# Substitutions in a nanobody modelled against a Cof subfamily hydrolase

The target was a Cof subfamily protein of the haloacid dehalogenase superfamily, from Eubacteriales.

Target sequence: MSVKLMALDVDGTLTDEEGKISPENANAVRAAAAGGVQVVLATGRPLQGVEAICSELGITGPLILVNGSLIVSGGEVWAETCLSAKDLQTVYRQGAAVGNISVMAFQPDIIRLWIPEDMDKQWISDVMDSFQLFKRAEVPTFQDLPLEQVNKVMLVGSEQSISRVFQTWPEEISHLATGRSYPYVGEINPPEANKGAALAYVCERLGLRAEEVLAMGDGETDLPMLEFAGSSVFIPRGCKVPEMPGRFAVVPKEECDRGVAWGAGRYLSIL

Starting nanobody, numbered sequentially: DVQLVESGGGLVQPGGSLRLSCAASESISSKYPMAWYRQGPGEQRELVAVIFSRGSTYYADSVKGRFTISRDNAKNMVYLLMSNLRPEDTAVYYCNRENHGPWGQGTQVTVSS

Predicted complex (target, then binder):
Amino acid sequence: MSVKLMALDVDGTLTDEEGKISPENANAVRAAAAGGVQVVLATGRPLQGVEAICSELGITGPLILVNGSLIVSGGEVWAETCLSAKDLQTVYRQGAAVGNISVMAFQPDIIRLWIPEDMDKQWISDVMDSFQLFKRAEVPTFQDLPLEQVNKVMLVGSEQSISRVFQTWPEEISHLATGRSYPYVGEINPPEANKGAALAYVCERLGLRAEEVLAMGDGETDLPMLEFAGSSVFIPRGCKVPEMPGRFAVVPKEECDRGVAWGAGRYLSIL
Amino acid sequence: DVQLVESGGGLVQPGGSLRLSCAASESISSKYPMAWYRQGPGEQRELVAVIFSRGSTYYADSVKGRFTISRDNAKNMVYLLMSNLRPEDTAVYYCNRENHGPWGQGTQVTVSS
Repeated sequence: MSVKLMALDVDGTLTDEEGKISPENANAVRAAAAGGVQVVLATGRPLQGVEAICSELGITGPLILVNGSLIVSGGEVWAETCLSAKDLQTVYRQGAAVGNISVMAFQPDIIRLWIPEDMDKQWISDVMDSFQLFKRAEVPTFQDLPLEQVNKVMLVGSEQSISRVFQTWPEEISHLATGRSYPYVGEINPPEANKGAALAYVCERLGLRAEEVLAMGDGETDLPMLEFAGSSVFIPRGCKVPEMPGRFAVVPKEECDRGVAWGAGRYLSIL
Repeated sequence: DVQLVESGGGLVQPGGSLRLSCAASESISSKYPMAWYRQGPGEQRELVAVIFSRGSTYYADSVKGRFTISRDNAKNMVYLLMSNLRPEDTAVYYCNRENHGPWGQGTQVTVSS
């Protein structure tokens, strides 16, 4: 069965930890596209976080964004999973009530940001810039944060404040997916968002089967899409490699910076 | 690839001070947040401090007020000044870009009387 779609995680897969794309990976992506393979990024980043990569590599197909909460193609939202207005109100109140927490609501095109008056705005700006989240607009109060088209909420604050948010998490929002990417960053996502479900949706819309899909990733958040795809490549960046099916191809450690090229060479007949 | 070399660890008495150093490539230390992590015996690696590209800092609650992270962009160096050291600060200290592997060997800090 020939591969017709290549789904790629971004950070640590397409790029190294500095955000640099190796010439080998770039060439593999371009060659796959030239050979008629649909290239789909599947990332935790929002749209603004991948626009430069897409321009550099000529990626024009569907994008799986925000860990599957947002799927866009050609300027059109194909699907989104939003936090409900009721859940958002509770999340925003929780952040405000704990104190010393800035709240960011991720909409498809922009991040809406509330910063309490007693927090260092320069620090919040530095944190957001370190994630390359430049398209954002501050709102005056947490009540001005949006209640529609919000795919993710990010909290930034002291380690103690973030811990307290989750230690006192209200039961009425216990169904939301929560995570802590850094001690000073909390993330709240819809419970149904994941890269595997999003990839299945993209494939259904394009009329493709899982056996026609090559997926590549380097982390636990990628496992659902690697499990969905008929051909799967894992890129072992860290010291700990998760348990995974034996059918996954594992990139040799010395090839990880060009792991996409390695995987494409293994599974794409046109390369 | 980023190359990060930690140094400056040693044996120190409680209440003492040490300055850790991290030599990093020019392209990473001036562009990206740099961090110090530590791992005590039988413990998980934990974030200690971060310095962002424009100079803002973050500190874990356990070290706030005692540790100072800084950088010297001309020398492509990142530092951790540790003051008023306590036995619980005993750990291997690692410099990295916010938990991006692979990890180096680190530098051992031992706080003991």

All structures and effects of sequence changes were inferred from computational predictions, and none was measured.

## CDR2 and the target's 122–130 helix

The first mutant was p.Ser27His + p.Phe52Tyr + p.Arg54Glu. In the binder, Ser27 had no stable contact, while Phe52 lay against the target's Trp123, Asp126, Val127, Ser130 and Tyr184. Arg54 formed salt bridges with target Asp126 and Asp129 and a hydrogen bond to Ser125. Computed binding was far weaker, and no reliable pose emerged. Placing a glutamate beside two aspartates plausibly caused repulsion, although the three substitutions could not be separated.

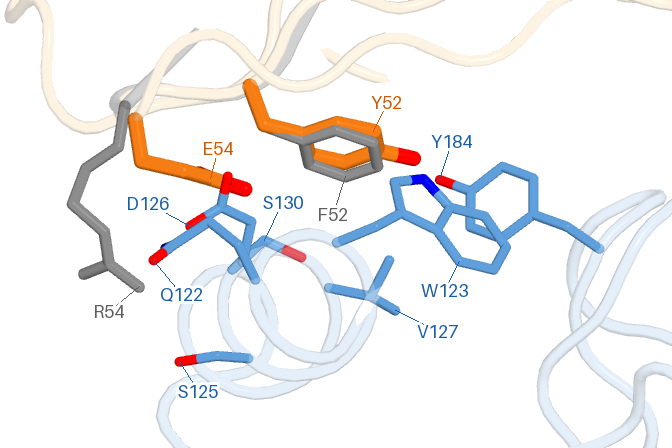
Overlay of p.Phe52Tyr + p.Arg54Glu on the parent pose near target Trp123, Asp126 and Tyr184, with old side chains gray, new ones orange and target residues blue. Dashes in these pictures mark polar contacts in a single prediction; only those that persist from model to model count as bonds in the text.

In p.Ile28Tyr + p.Ser56Leu + p.Arg97Lys, the binder gave up Ile28, which touched target Glu18, and Ser56, which met Trp123 and hydrogen-bonded to Asp126. It also lost Arg97, which contacted target Glu17 and Glu18. This mutant was predicted to perform far worse than the parent sequence, and its placement was uncertain. Leucine lacks serine's hydrogen-bonding hydroxyl, but either accompanying change might have been responsible.

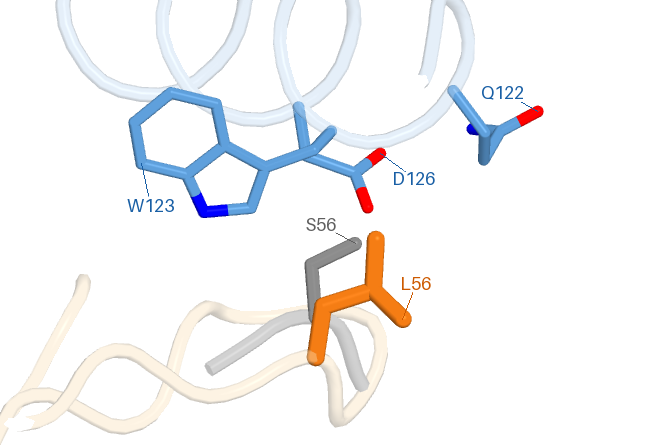
Substitution p.Ser56Leu beside target Gln122, Trp123 and Asp126.

## Polar contacts at Tyr184 and Asp126

The substitution p.Glu98Val removed a CDR3 glutamate that rested on target Tyr182 and hydrogen-bonded to Tyr184. The modelled grip became much looser, with no dependable binding geometry. A short hydrocarbon side chain apparently could not replace the acidic one.

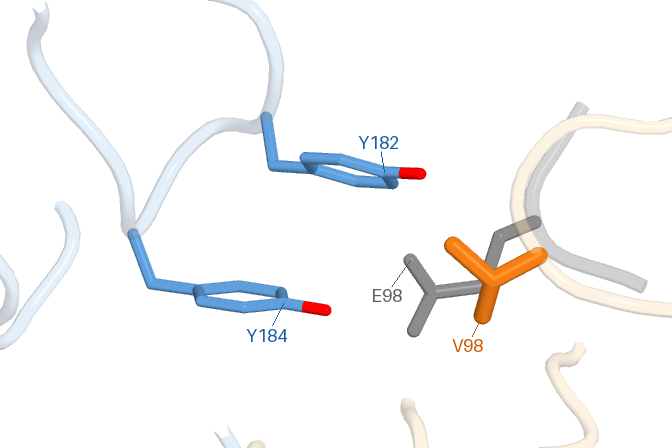
Overlay of p.Glu98Val on the parent pose near target Tyr182 and Tyr184.

Next, p.Glu98Trp offered the same two tyrosines a large aromatic neighbour. The predicted outlook for binding was negative, though less severely so than with valine. The pose was again unresolved, and added bulk did not seem to compensate for the missing carboxylate.

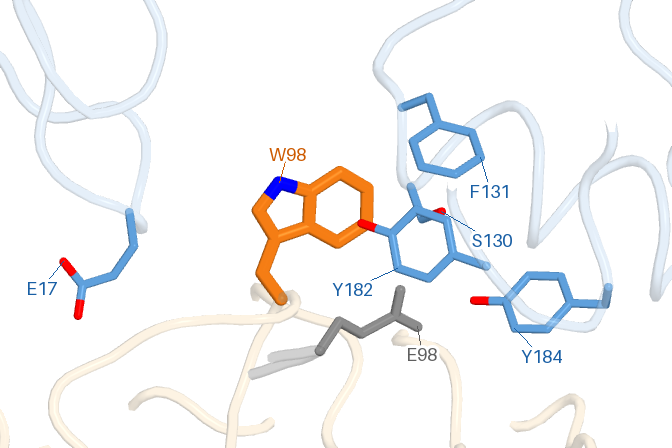
Overlay of p.Glu98Trp on the parent pose near target Phe131, Tyr182 and Tyr184.

With p.Arg54Tyr, the arginine that bridged target Asp126 and Asp129 was replaced alone. Much looser binding was predicted, without a trustworthy pose. Since tyrosine cannot form salt bridges, this result and the earlier glutamate mutant suggested a need for positive charge here.

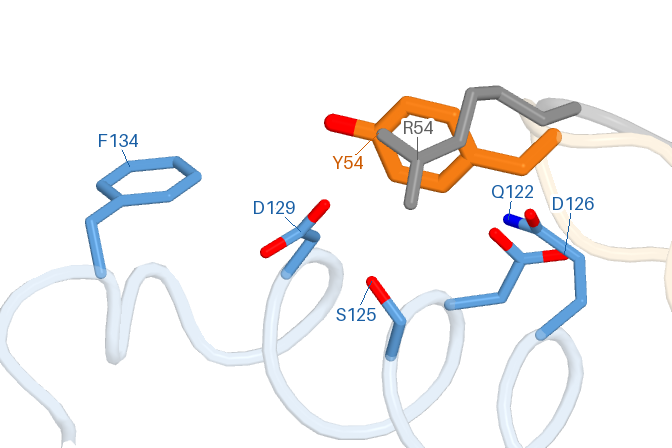
Overlay of p.Arg54Tyr on the parent pose near target Ser125, Asp126 and Asp129.

## The Glu18 loop and the surface around Tyr184

The CDR1 substitution p.Tyr32Arg replaced a ring that only grazed target Glu18. Tighter binding was computed, and this mutant became the parent sequence. Arg32 also made only marginal contact, so the contacts did not explain the gain. Attraction to the acidic Glu17–Glu18 loop was one possibility.

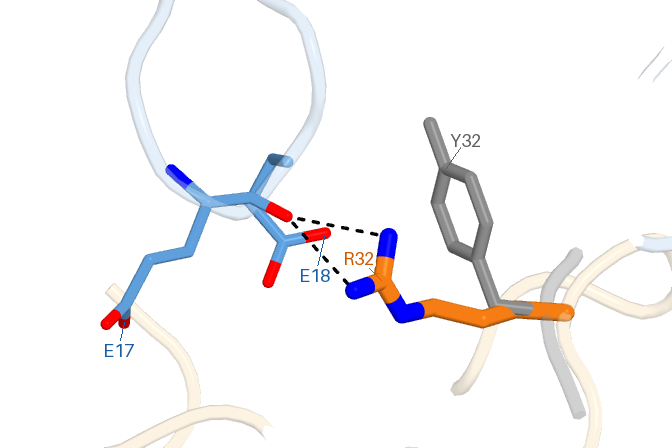
Substitution p.Tyr32Arg beside target Glu17 and Glu18.

In CDR2, p.Tyr58Phe removed the hydroxyl from a ring lying on target Tyr184. The mutant outperformed the parent sequence in prediction and was carried forward with Arg32. Phe58 reached target Glu159 and Pro183 as well as Tyr184, and the backbone of binder Thr57 gained a hydrogen bond to Trp123. Binder Leu47 lost contact with Tyr184, as did Phe52 with Trp123. Without its hydroxyl, the ring probably settled more closely into the site.

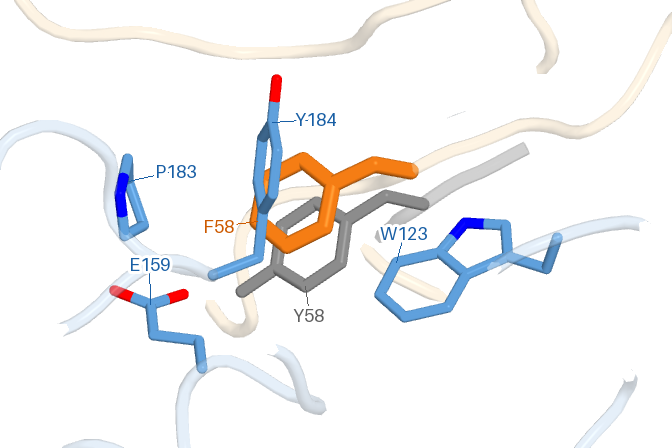
Substitution p.Tyr58Phe among target Trp123, Glu159, Pro183 and Tyr184.

The mutant p.Phe52Ile altered the ring that now spanned target Asp126, Val127, Ser130 and Tyr184. Its predicted hold was far looser, and no pose could be assigned with confidence. Isoleucine preserved hydrophobicity but presumably lacked the broad, flat face needed to cover both helix and loop.

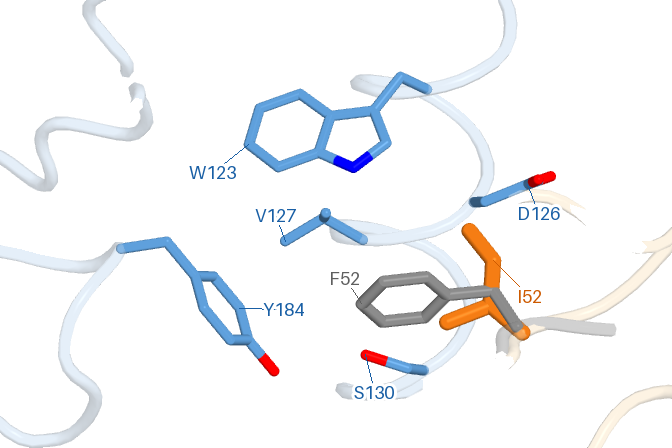
Overlay of p.Phe52Ile on the parent pose near target Asp126, Val127, Ser130 and Tyr184.

In p.Ser53Arg + p.Phe58Tyr + p.His100Arg, the hydroxyl returned to the ring touching target Glu159, Pro183 and Tyr184. The binder's Ser53 and His100 had only brushed Asp126 and Glu17, respectively. The computed outlook was unfavourable. Arg53 formed a salt bridge with target Asp129 and Arg100 leaned on Glu17, but Tyr58 retained only Tyr184. Hydrogen bonds from binder Arg54 to Ser125 and Thr57 to Trp123 disappeared. The new charges apparently did not offset the reversion at position 58, and may have carried costs themselves.

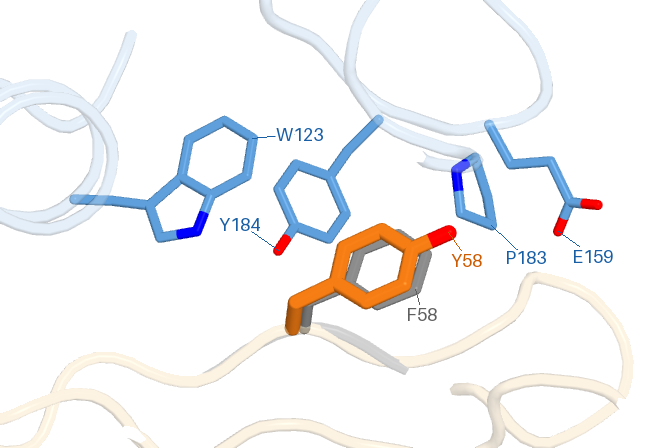
Substitution p.Phe58Tyr among target Trp123, Glu159, Pro183 and Tyr184.

## CDR3 and the neighbouring contacts of CDR1 and CDR2

The substitution p.Glu98Tyr placed a hydrogen-bonding ring where glutamate had met target Tyr182 and Tyr184. On its introduction, modelled binding loosened greatly. Yet Tyr98 touched both tyrosines and kept the hydrogen bond to Tyr184, while binder Arg32 gained one to the Glu17 backbone. The contacts did not account for the decline, but valine, tryptophan and tyrosine all lacked glutamate's negative charge.

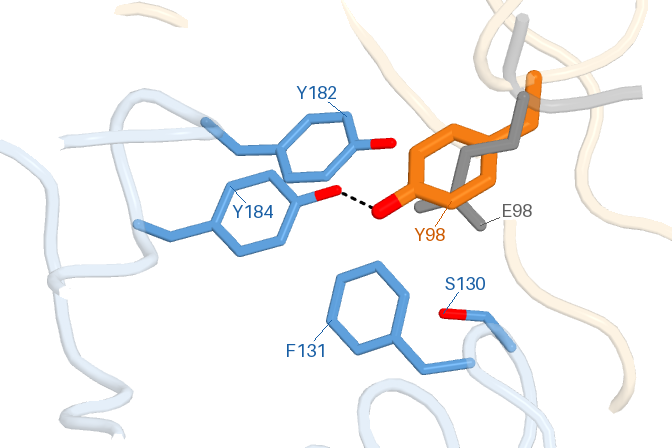
Substitution p.Glu98Tyr near target Phe131, Tyr182 and Tyr184.

With p.Gly101Tyr, a ring was added where the binder scarcely reached target Glu17. Computed binding was essentially unaltered, and the parent sequence was retained. Tyr101 only skirted Glu17 and Glu18. Binder Arg97 lost contact with Glu18, and Glu98 with both target tyrosines, suggesting that these particular interactions were dispensable.

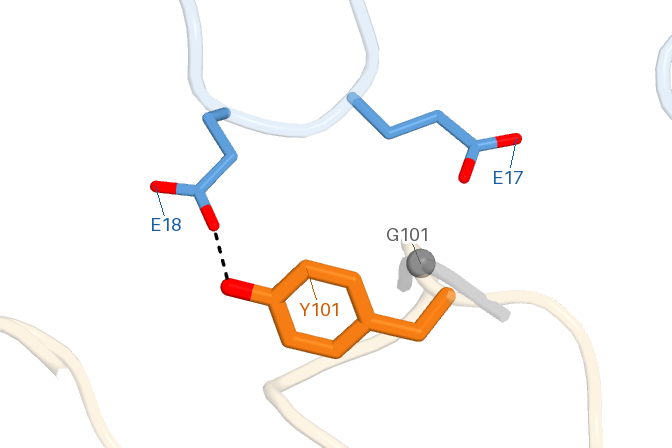
Substitution p.Gly101Tyr near target Glu17 and Glu18, with the parent binder overlaid on the new pose.

The mutant p.Phe52Leu put another aliphatic residue in place of the ring covering target Asp126, Val127, Ser130 and Tyr184. It was predicted to perform far worse than the parent sequence. Leu52 retained only Asp126 and Val127, and binder Glu98 lost its hydrogen bond to Tyr184, although Ser53 gained hydrogen bonds to Ser130. Like isoleucine, leucine seemed unable to span the site.

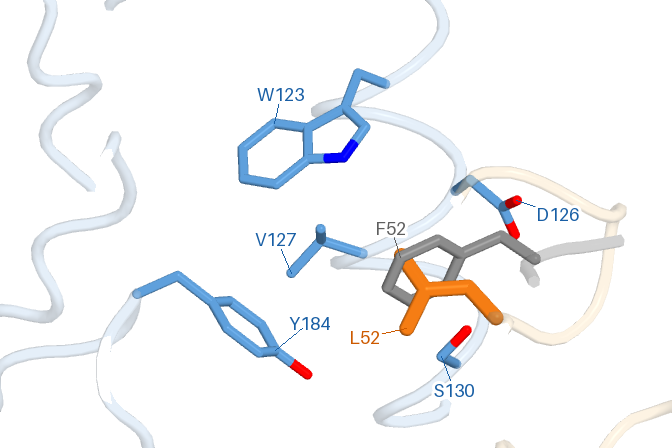
Substitution p.Phe52Leu among target Asp126, Val127, Ser130 and Tyr184.

The combination p.Pro33Val + p.Glu98Asp + p.Asn99Lys changed a proline touching target Ser130, the glutamate at Tyr182 and Tyr184, and an asparagine with no persistent partner. The predicted grip tightened, and all three substitutions entered the parent sequence. Val33 still met Ser130, while Asp98 lay against Glu17. Lys99 took over the contact with Tyr182 and hydrogen-bonded to the Ser181 backbone. Binder Arg32 also gained a salt bridge with Glu18, and Leu47 regained Tyr184. Lysine's reach and the conserved acid at position 98 may both have helped, but no substitution was tested alone.

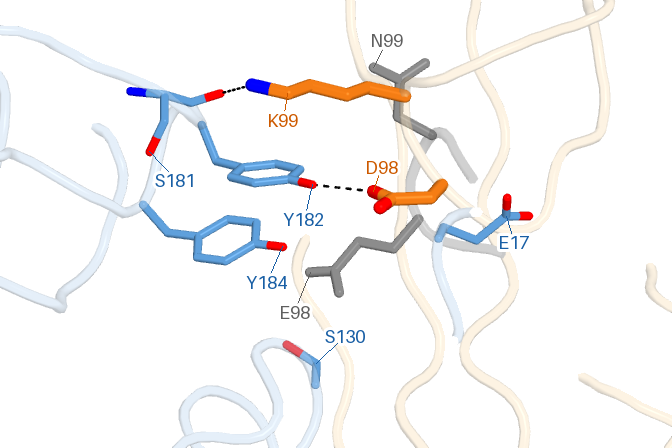
Substitutions p.Glu98Asp + p.Asn99Lys near target Glu17, Ser181, Tyr182 and Tyr184.

## The CDR2 rings and the Glu17–Glu18 loop

In p.Phe52Arg, a positive charge replaced the ring adjoining target Asp126, Val127, Ser130 and Tyr184. The binding forecast was strongly negative, and the complex had no well-defined pose. Despite the nearby aspartate, the site appeared to favour aromatic packing over a flexible charged side chain.

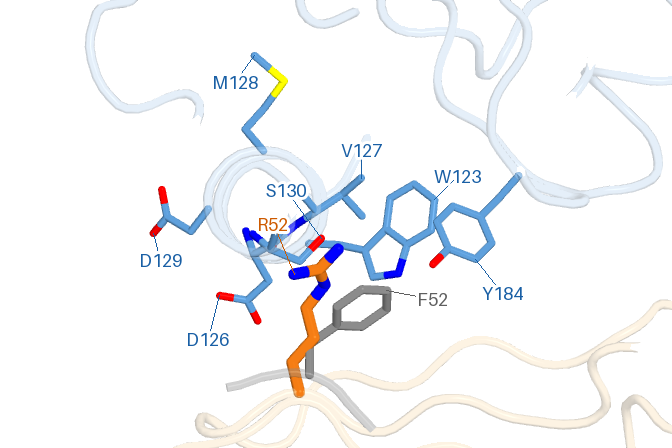
Overlay of p.Phe52Arg on the parent pose near target Asp126, Val127, Ser130 and Tyr184.

The substitution p.Phe58Leu removed the ring resting on target Glu159, Pro183 and Tyr184. Once it was introduced, predicted binding fell sharply. The binder shifted, leaving Leu58 against Trp123 and Tyr184. Some contacts formed elsewhere, but binder Leu47 lost Tyr184, Phe52 lost Ser130, and Asp61 lost its backbone hydrogen bond to Glu159. The phenyl ring probably helped to set the binder's orientation.

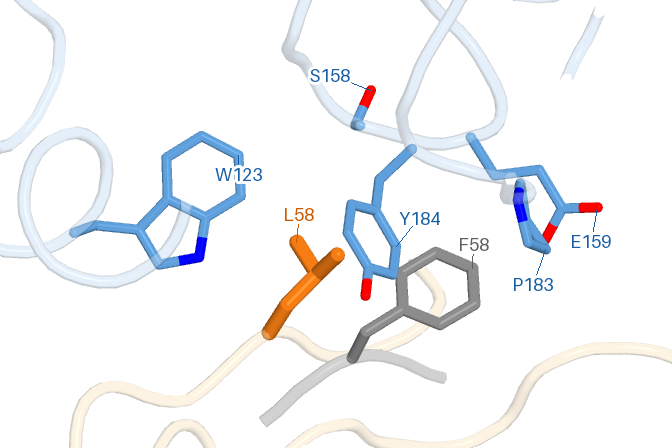
Substitution p.Phe58Leu among target Trp123, Glu159, Pro183 and Tyr184.

The mutant p.Arg32Asp + p.Phe58Tyr + p.Asp98Gly altered the binder's salt bridge to target Glu18, the same phenyl ring, and the aspartate touching Glu17. Far weaker binding was computed. Neither Asp32 nor Gly98 kept a stable contact, and Tyr58 again met only Tyr184. Charge reversal beside an acidic loop was a plausible cause, though all three changes may have contributed.

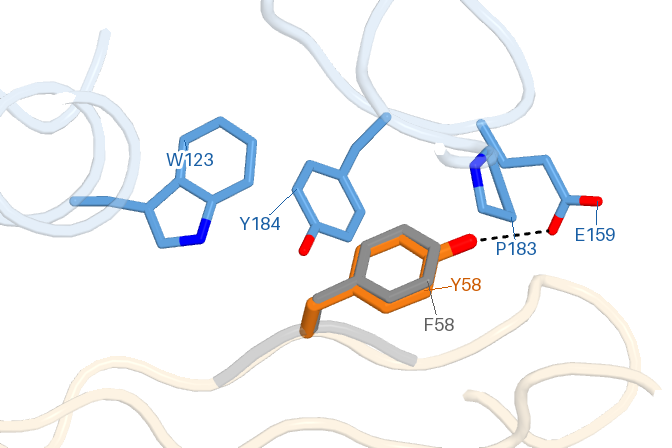
Substitution p.Phe58Tyr beside target Trp123, Glu159, Pro183 and Tyr184.

## What the target favoured in a binder

The best design carried p.Tyr32Arg + p.Pro33Val + p.Tyr58Phe + p.Glu98Asp + p.Asn99Lys. It was predicted to bind far better than the starting nanobody, with a confidently modelled interface.

Final sequence: DVQLVESGGGLVQPGGSLRLSCAASESISSKRVMAWYRQGPGEQRELVAVIFSRGSTFYADSVKGRFTISRDNAKNMVYLLMSNLRPEDTAVYYCNRDKHGPWGQGTQVTVSS

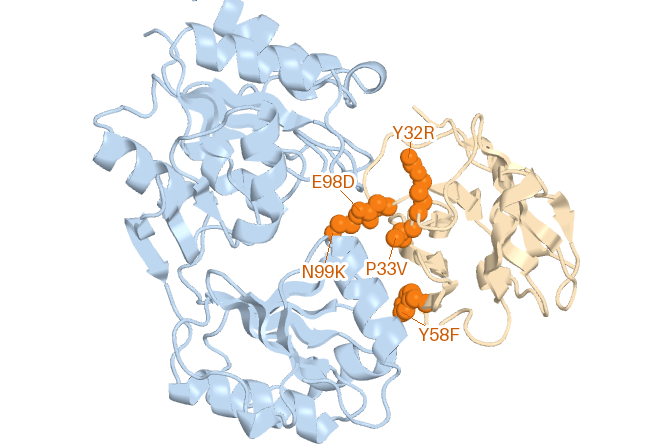
The final complex, with the target pale blue, the binder pale orange and side chains differing from the start shown as orange spheres.

The predictions favoured two phenylalanines around target Tyr184: binder Phe52 extending to the helix at Val127 and Ser130, and Phe58 extending to Pro183 and Glu159. They also favoured arginines facing acidic patches, with binder Arg54 at Asp126 and Asp129, and Arg32 at Glu18. An acidic residue was preferred at binder position 98, although its contacts did not show why. Support for Val33, and for Lys99 against target Ser181 and Tyr182, came only from a combined mutant, while binder Ser56 and Arg97 were never varied alone.

The substitutions to avoid, on these predictions, were aliphatic or charged residues at binder position 52, leucine or a restored hydroxyl at 58, loss of positive charge at 54, and hydrophobic or aromatic residues at 98. Acids at 32 and 54 also appeared unfavourable, though each was tested only alongside other changes.